Interviewer: We start with a 64-residue minibinder against a bacterial acylphosphatase.

The target sequence is: MNDCLHIIVKGRVQGVYFRAYTQKQAVKLNLSGFVRNLPNGDVEIVAHGESEDLQKLITWCHKGPILAKVAEVLVNPHHGGEHFAEFEIR

The starting binder is: SEDGAVSPADFRISFRLATASVSLAERYLAQLEDIYATFTSPRIRRMAARNIRLLREWLRRNRQ

Predicted starting complex, target first:
Amino acid sequence: MNDCLHIIVKGRVQGVYFRAYTQKQAVKLNLSGFVRNLPNGDVEIVAHGESEDLQKLITWCHKGPILAKVAEVLVNPHHGGEHFAEFEIR
Amino acid sequence: SEDGAVSPADFRISFRLATASVSLAERYLAQLEDIYATFTSPRIRRMAARNIRLLREWLRRNRQ
């Protein structure tokens, strides 16, 4: 079953290669979408793919790369109609 | 749109965090080396190379 999720990662999560490693995880999991830094210090992810693989991405987001300190991972359905051919860093 | 590189200003912060111990600095160095080896963006590679050099120098001084 395919889903599209909107994920907000809160904590000390910018400036530690979070976006780069998110893209690396997403490619491994055959997910499409994007990751970007938000002005408020959060990382935003929109991801589309198999529900099981999306759950693996969410699990990774709770850990992050070595220097990340993840405080919270907020997940909601994403209802946008965007088509994603790949997983981008924006 | 950003390509995921860590700026010099952001590295100053992450360097301070990583150098809380030799063990953590070594783990962060391994992460930087992985970034350098696996990403093709010239800017990511250039920033990673700079940060690797700085962290290796710190480790050289502090492993003693």
């Amino acid at each position: 079953m395919n889903d599209c999720l909107h994920i907000i990662v809160k904590g000390r999560v910018q400036g530690v290669y979070f976006r780069a490693y998110t893209q690396k995880q997403a490619v491994k999991l055959n997910l499409s979408g994007f990751v970007r830094n938000l002005p408020n210090g959060d990382v935003e992810i929109v991801a589309h793919g198999e529900s099981e693989d999306l759950q693996k991405l969410i699990t990774w987001c709770h850990k992050g790369p070595i220097l990340a300190k993840v405080a919270e991972v907020l997940v909601n359905p994403h209802h946008g109609g965007e088509h994603f051919a790949e997983f981008e860093i924006r | 749109s950003e390509d995921g590189a860590v700026s010099p200003a952001d590295f100053r912060i992450s360097f301070r965090l990583a150098t809380a111990s030799v063990s953590l600095a070594e783990r962060y160095l391994a992460q930087l080396e992985d970034i350098y080896a696996t990403f093709t963006s010239p800017r990511i590679r250039r920033m990673a190379a700079r940060n690797i050099r700085l962290l290796r120098e710190w480790l050289r001084r502090n492993r003693q």

How does it sit?

Designer: Its first helix lies against target R12, G15 and L67. Its second covers target Y17, Y21, I66 and L67 and forms a salt bridge with target K24. All structures and outcomes here are computed predictions, not measurements.

Interviewer: Each candidate is compared with the template, the best design so far. What do E2W and A18F do?

Designer: The predicted effect is strongly negative. Binder E2 only grazes the target, while A18 rests against target L67. With both aromatics, the binder has no reliable placement. Crowding at position 18 is plausible, but neither substitution is tested alone.

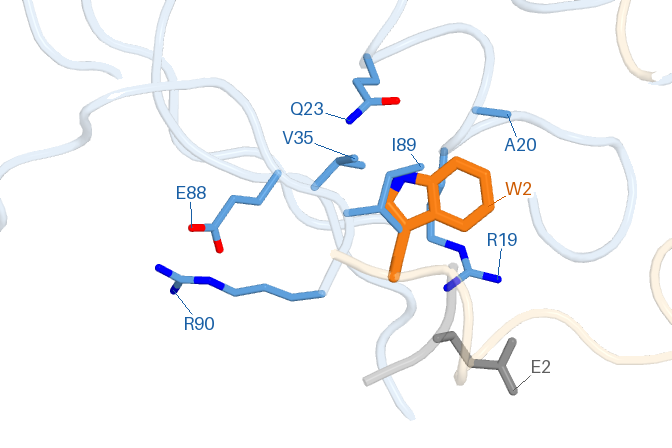
E2W is overlaid on the template's pose near target R19, I89 and R90, with the old side chain gray, the new orange and target residues blue. Only one of the repeated predictions is pictured each time, with dashes for its possible hydrogen bonds; a bond that most other predictions lack is treated as absent in the text.

Interviewer: What about D3E with Y28L?

Designer: That pair has a negative predicted effect. Binder D3 is peripheral, whereas Y28 meets target L67. Losing the ring may matter, but the pose is too uncertain to show what leucine does.

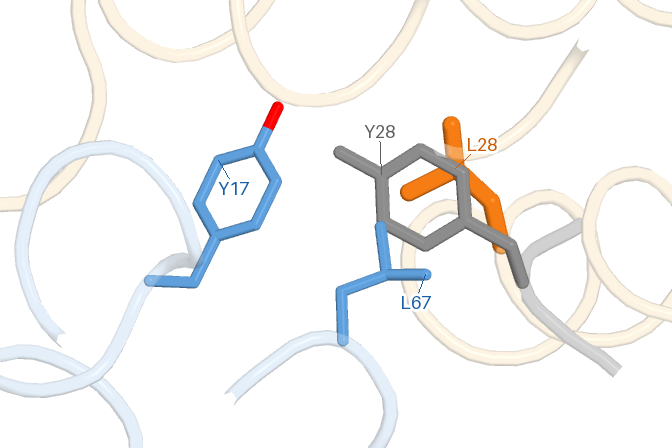
Y28L is shown with target Y17 and L67.

Interviewer: And A9E alone?

Designer: Its predicted effect is strongly positive, and it becomes the template. Neither side chain makes a lasting target contact from this first-helix position, so the benefit looks indirect. Nearby, binder D10 gains a salt bridge to target R19, and both D10 and F11 settle against target Y17. Binder Q31 gives up hydrogen bonds, and L32 leaves target Y17.

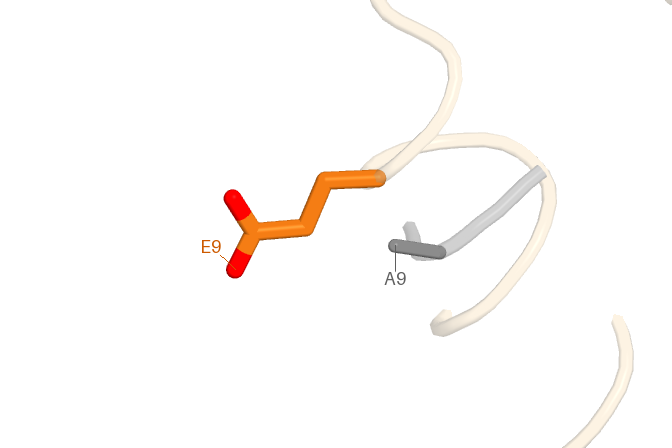
A9E is shown with the old binder overlaid on the new pose and no target residue close enough to draw.

Interviewer: How do F11E and Y28A fare?

Designer: They are negative in the prediction. In the template, both rings touch target Y17, and binder Y28 also hydrogen-bonds to it. Glutamate hardly reaches that tyrosine, and alanine keeps only target L67, so uncovering target Y17 is the likely cost.

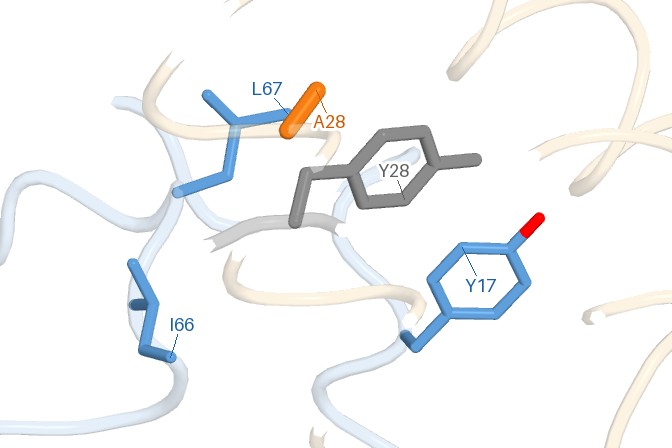
Y28A is shown with target Y17, I66 and L67.

Interviewer: What happens with G4I and A18M?

Designer: A large negative effect is predicted. Binder G4 skims target R19 and I89, and A18 sits against target L67, but this candidate cannot be placed with confidence. Position 18 may lack room, though replacing a flexible loop glycine could also contribute.

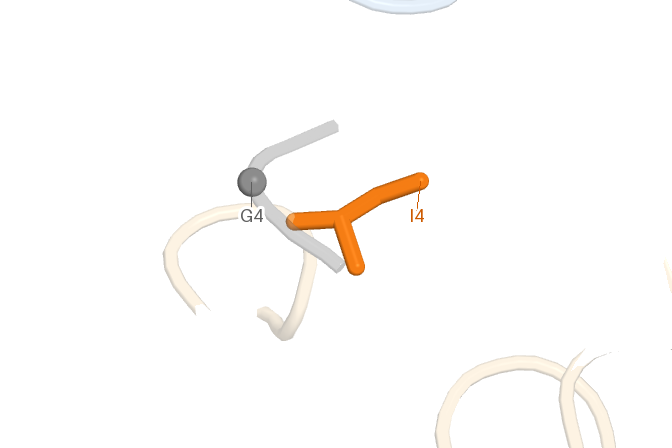
G4I is overlaid on the template's pose, with no target residue close enough to draw.

Interviewer: And A18E with R27K?

Designer: Again the predicted effect is strongly negative. Binder A18 and R27 contact target L67 and I66 respectively, and no dependable pose emerges once they change. Lysine preserves the charge, while glutamate puts a new one beside a leucine, so I suspect A18E without being able to isolate it.

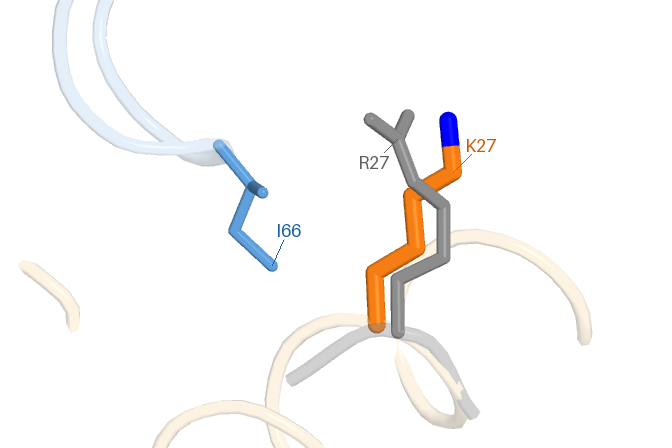
R27K is overlaid on the template's pose beside target I66.

Interviewer: What comes of D10E and Y28F?

Designer: The prediction is strongly negative. At binder position 10, the longer glutamate touches target G15 in place of the Y17 contact and R19 salt bridge. Phenylalanine still meets target Y17 and L67 but has no hydroxyl to bond with Y17. Even conservative substitutions can remove polar contacts that depend on exact geometry.

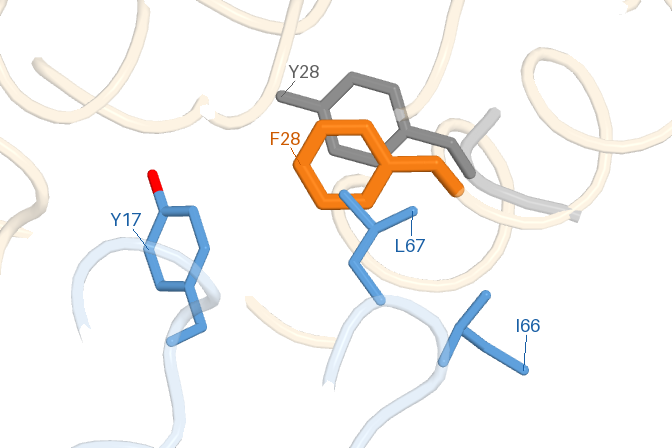
Y28F is shown with target Y17, I66 and L67.

Interviewer: How about D34E?

Designer: The predicted effect is neutral, and the template stays. From the second helix, either acid hydrogen-bonds to target Y21 and pairs with target K24. Glutamate adds some packing against that tyrosine, to no evident benefit.

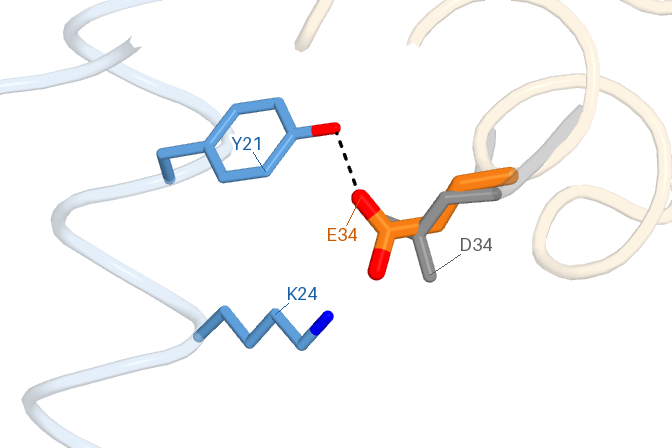
D34E is shown with target Y21 and K24.

Interviewer: And A5D with Y28F?

Designer: Together they have a strongly negative predicted effect. Binder position 5 goes from a glancing contact to a salt bridge and hydrogen bond with target R19. However, position 28 loses its hydrogen bond to target Y17, and binder D10 and F11 leave that ring. The new salt bridge apparently cannot compensate.

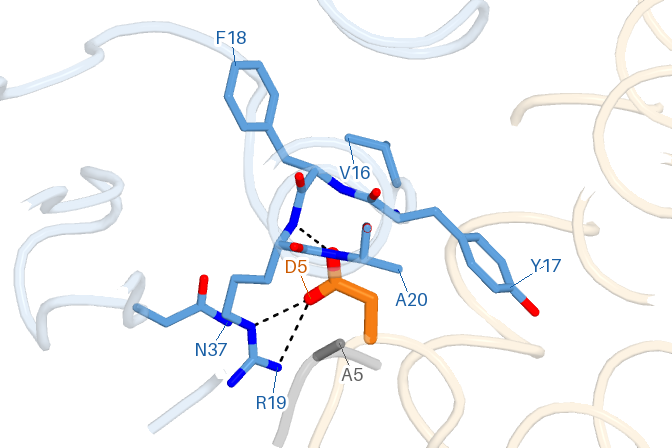
A5D is shown near target Y17, R19 and A20, with the old binder overlaid on the new pose.

Interviewer: What does Q31M do alongside D34E?

Designer: The predicted effect is positive, and both join A9E in the template. Methionine touches target Y17, Y21 and I66 as glutamine does, and E34 keeps the aspartate's partners. Elsewhere, binder A5, S7 and D10 gain hydrogen bonds to target A20, R19 and V16 respectively. Since D34E alone is neutral, methionine probably makes the difference, perhaps because a nonpolar chain better suits those rings and the isoleucine.

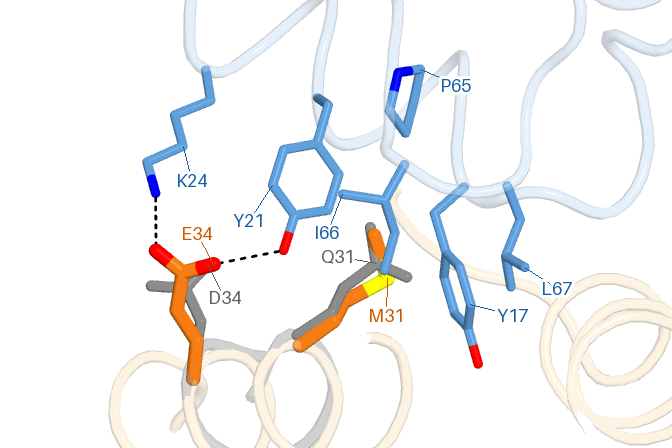
Q31M and D34E are shown with target Y17, Y21, K24 and I66.

Interviewer: What about G4K?

Designer: It comes out neutral in the prediction and is not kept. Glycine only brushes target I89, while lysine lies against it and hydrogen-bonds through its backbone to target R19. These added contacts seem to count for little.

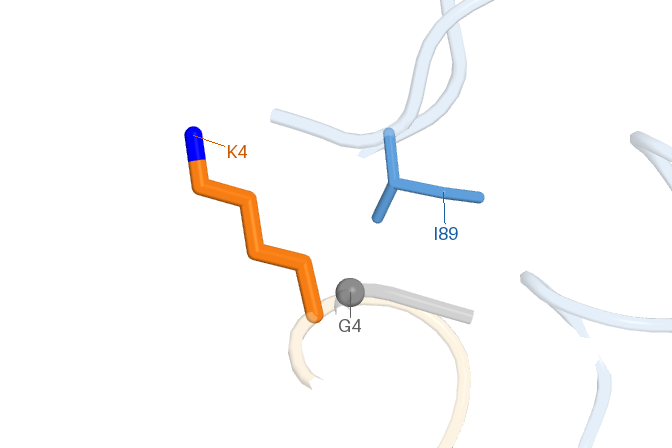
G4K is shown beside target I89.

Interviewer: And L24H with Y28F?

Designer: Their predicted effect is strongly negative. Binder L24 lies at the edge of target L67, and Y28 bonds to target Y17. The candidate removes that hydroxyl and adds a more polar residue near the leucine, but its placement is too uncertain to read new contacts.

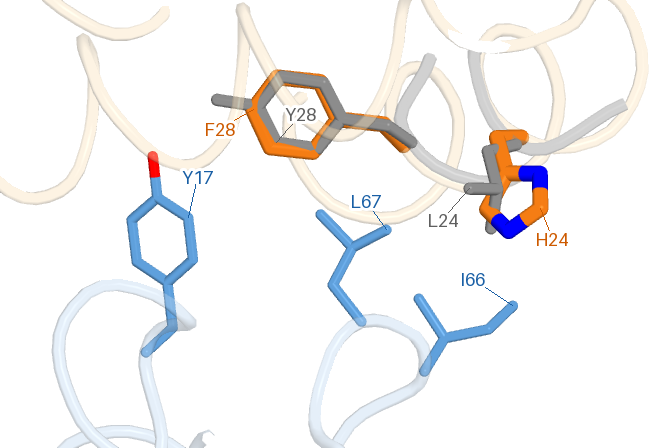
Y28F and L24H are shown with target Y17, I66 and L67.

Interviewer: How does G4V compare with the template?

Designer: Essentially no change is predicted, so glycine stays. Valine makes fuller contact with target I89, while binder A5 loses its bond to target A20, and S7 and D10 lose theirs to target R19. Those links may therefore be dispensable.

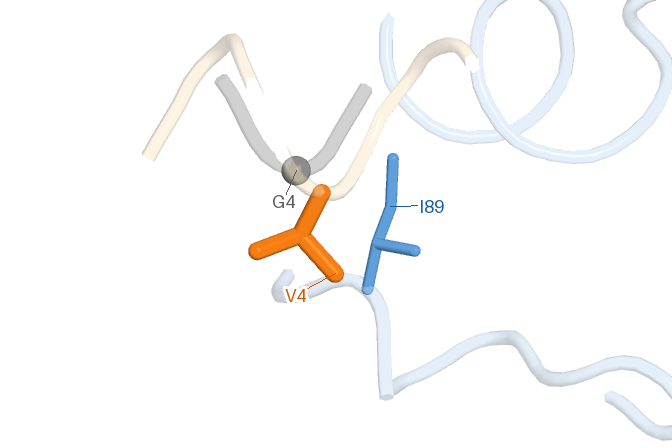
G4V is shown beside target I89.

Interviewer: What follows from D10L and S14L?

Designer: A strongly negative predicted effect. Binder D10 hydrogen-bonds to the backbone of target V16 and Y17, and binder S14 to that of target G15. Leucine side chains cannot make such bonds, which may be why no convincing pose remains.

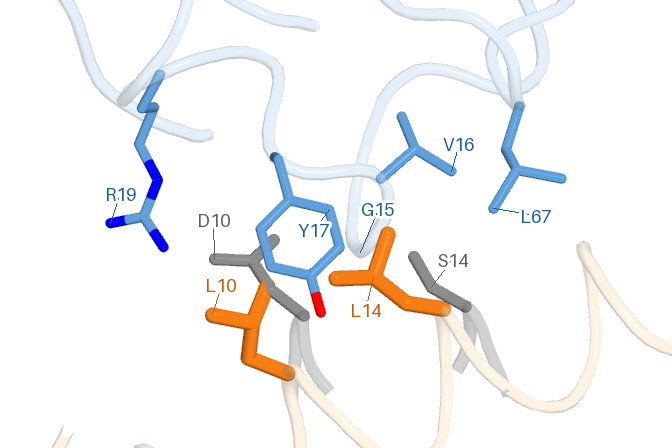
D10L and S14L are overlaid on the template's pose near target G15, V16, Y17 and R19.

Interviewer: And Y28W by itself?

Designer: Its predicted effect is large and negative. Tryptophan keeps target Y17 and L67 and adds I66, but the hydrogen bond to target Y17 goes, as does binder D10's bond to target V16. This isolates position 28 and suggests that tyrosine's precisely placed hydroxyl matters, a feature that leucine, alanine and phenylalanine also lack.

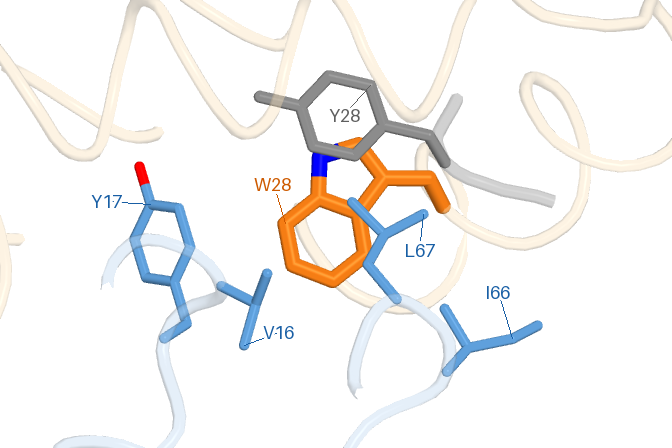
Y28W is shown with target V16, Y17, I66 and L67.

Interviewer: What about D10E with I35L?

Designer: The prediction is strongly negative here too. Binder L35 keeps isoleucine's contact with target Y17 and adds Y21. E10 retains only target G15, losing the backbone bonds and salt bridge. Aspartate's shorter reach seems to fit this loop, although D10E is never tested alone.

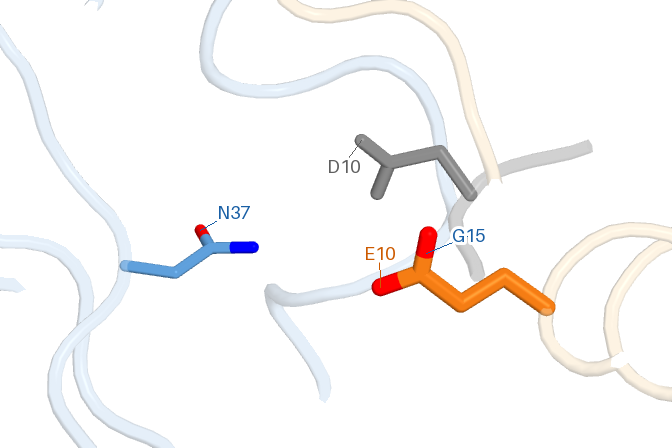
D10E is shown near target G15 and N37, with the old binder overlaid on the new pose.

Interviewer: How do S14Q and Y28L turn out?

Designer: Strongly negative, by the prediction. Glutamine still bonds to the backbone of target G15, but the binder shifts, and both positions now touch target L67 without reaching Y17. That again points to the value of holding target Y17.

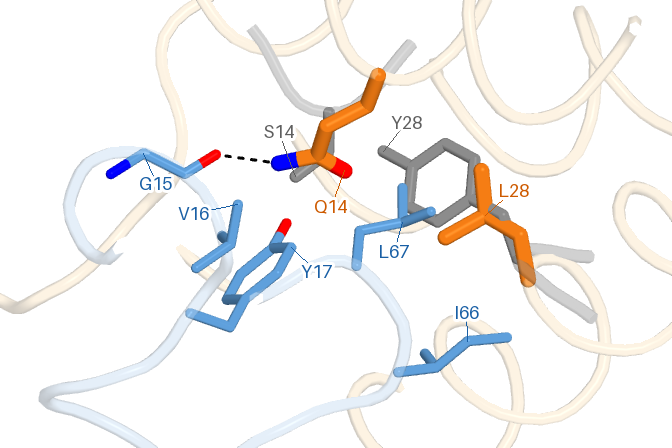
S14Q and Y28L are shown with target G15, Y17 and L67.

Interviewer: And E9K with F11W?

Designer: The predicted effect is strongly negative. Binder position 9 loses its faint contact with target G15, position 11 comes off target Y17, and the binder moves. Either the charge reversal or the larger ring could be responsible.

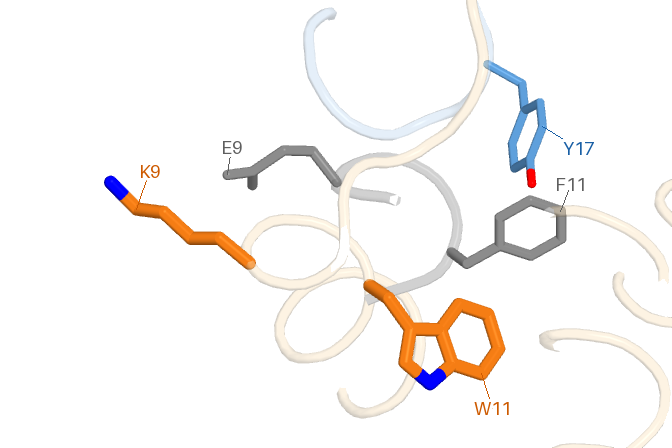
F11W and E9K are shown with target Y17.

Interviewer: What do F39Y and M47Q do?

Designer: They have a positive predicted effect, and both are kept. Neither position holds the target steadily in the template. Binder Y39, in a loop, now just grazes target A20, while Q47 in the third helix still has no lasting contact. Binder A5 picks up target I89, but the contacts do not really explain the gain.

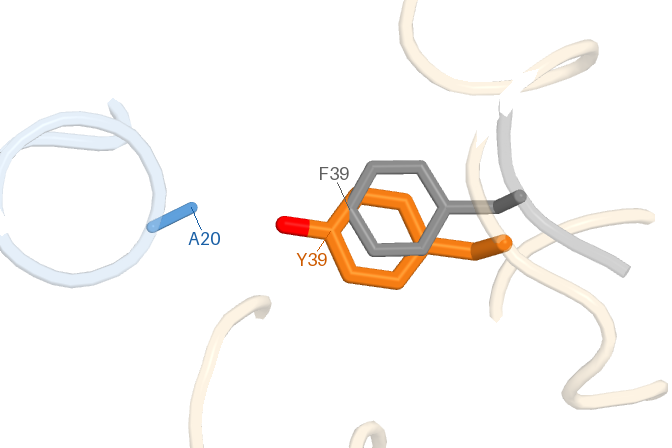
F39Y is shown beside target A20.

Interviewer: Which design is best overall?

Designer: The one carrying A9E, Q31M, D34E, F39Y and M47Q, whose combined predicted effect against the start is strongly positive, with a confidently modelled interface.

Its sequence is: SEDGAVSPEDFRISFRLATASVSLAERYLAMLEEIYATYTSPRIRRQAARNIRLLREWLRRNRQ

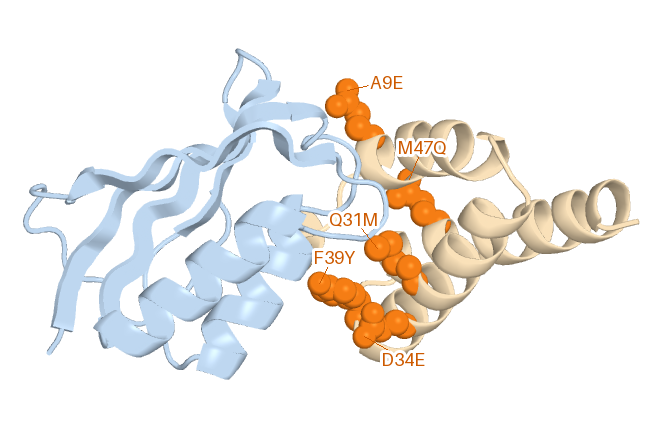
The final complex shows the target in pale blue and the binder in pale orange, with side chains that differ from the start as orange spheres.

Interviewer: So what does this target want from a binder?

Designer: The predictions favor surrounding target Y17 with binder V6, D10, F11, S14, Y28, M31 and I35. They prefer tyrosine at 28 for its ring and hydroxyl, and short polar side chains at 10 and 14 for bonding to the target's loop backbone. Methionine suits 31, either acid at 34 serves target Y21 and K24, and alanine at 18 appears to fit against target L67. Glutamate at 9 and the Y39 and Q47 pair are favored for less visible reasons.

The predictions argue against replacing binder Y28 and, on the evidence of paired substitutions, against enlarging 10, 14 or 18 or swapping out F11. Extra contacts from position 4 bring no predicted gain.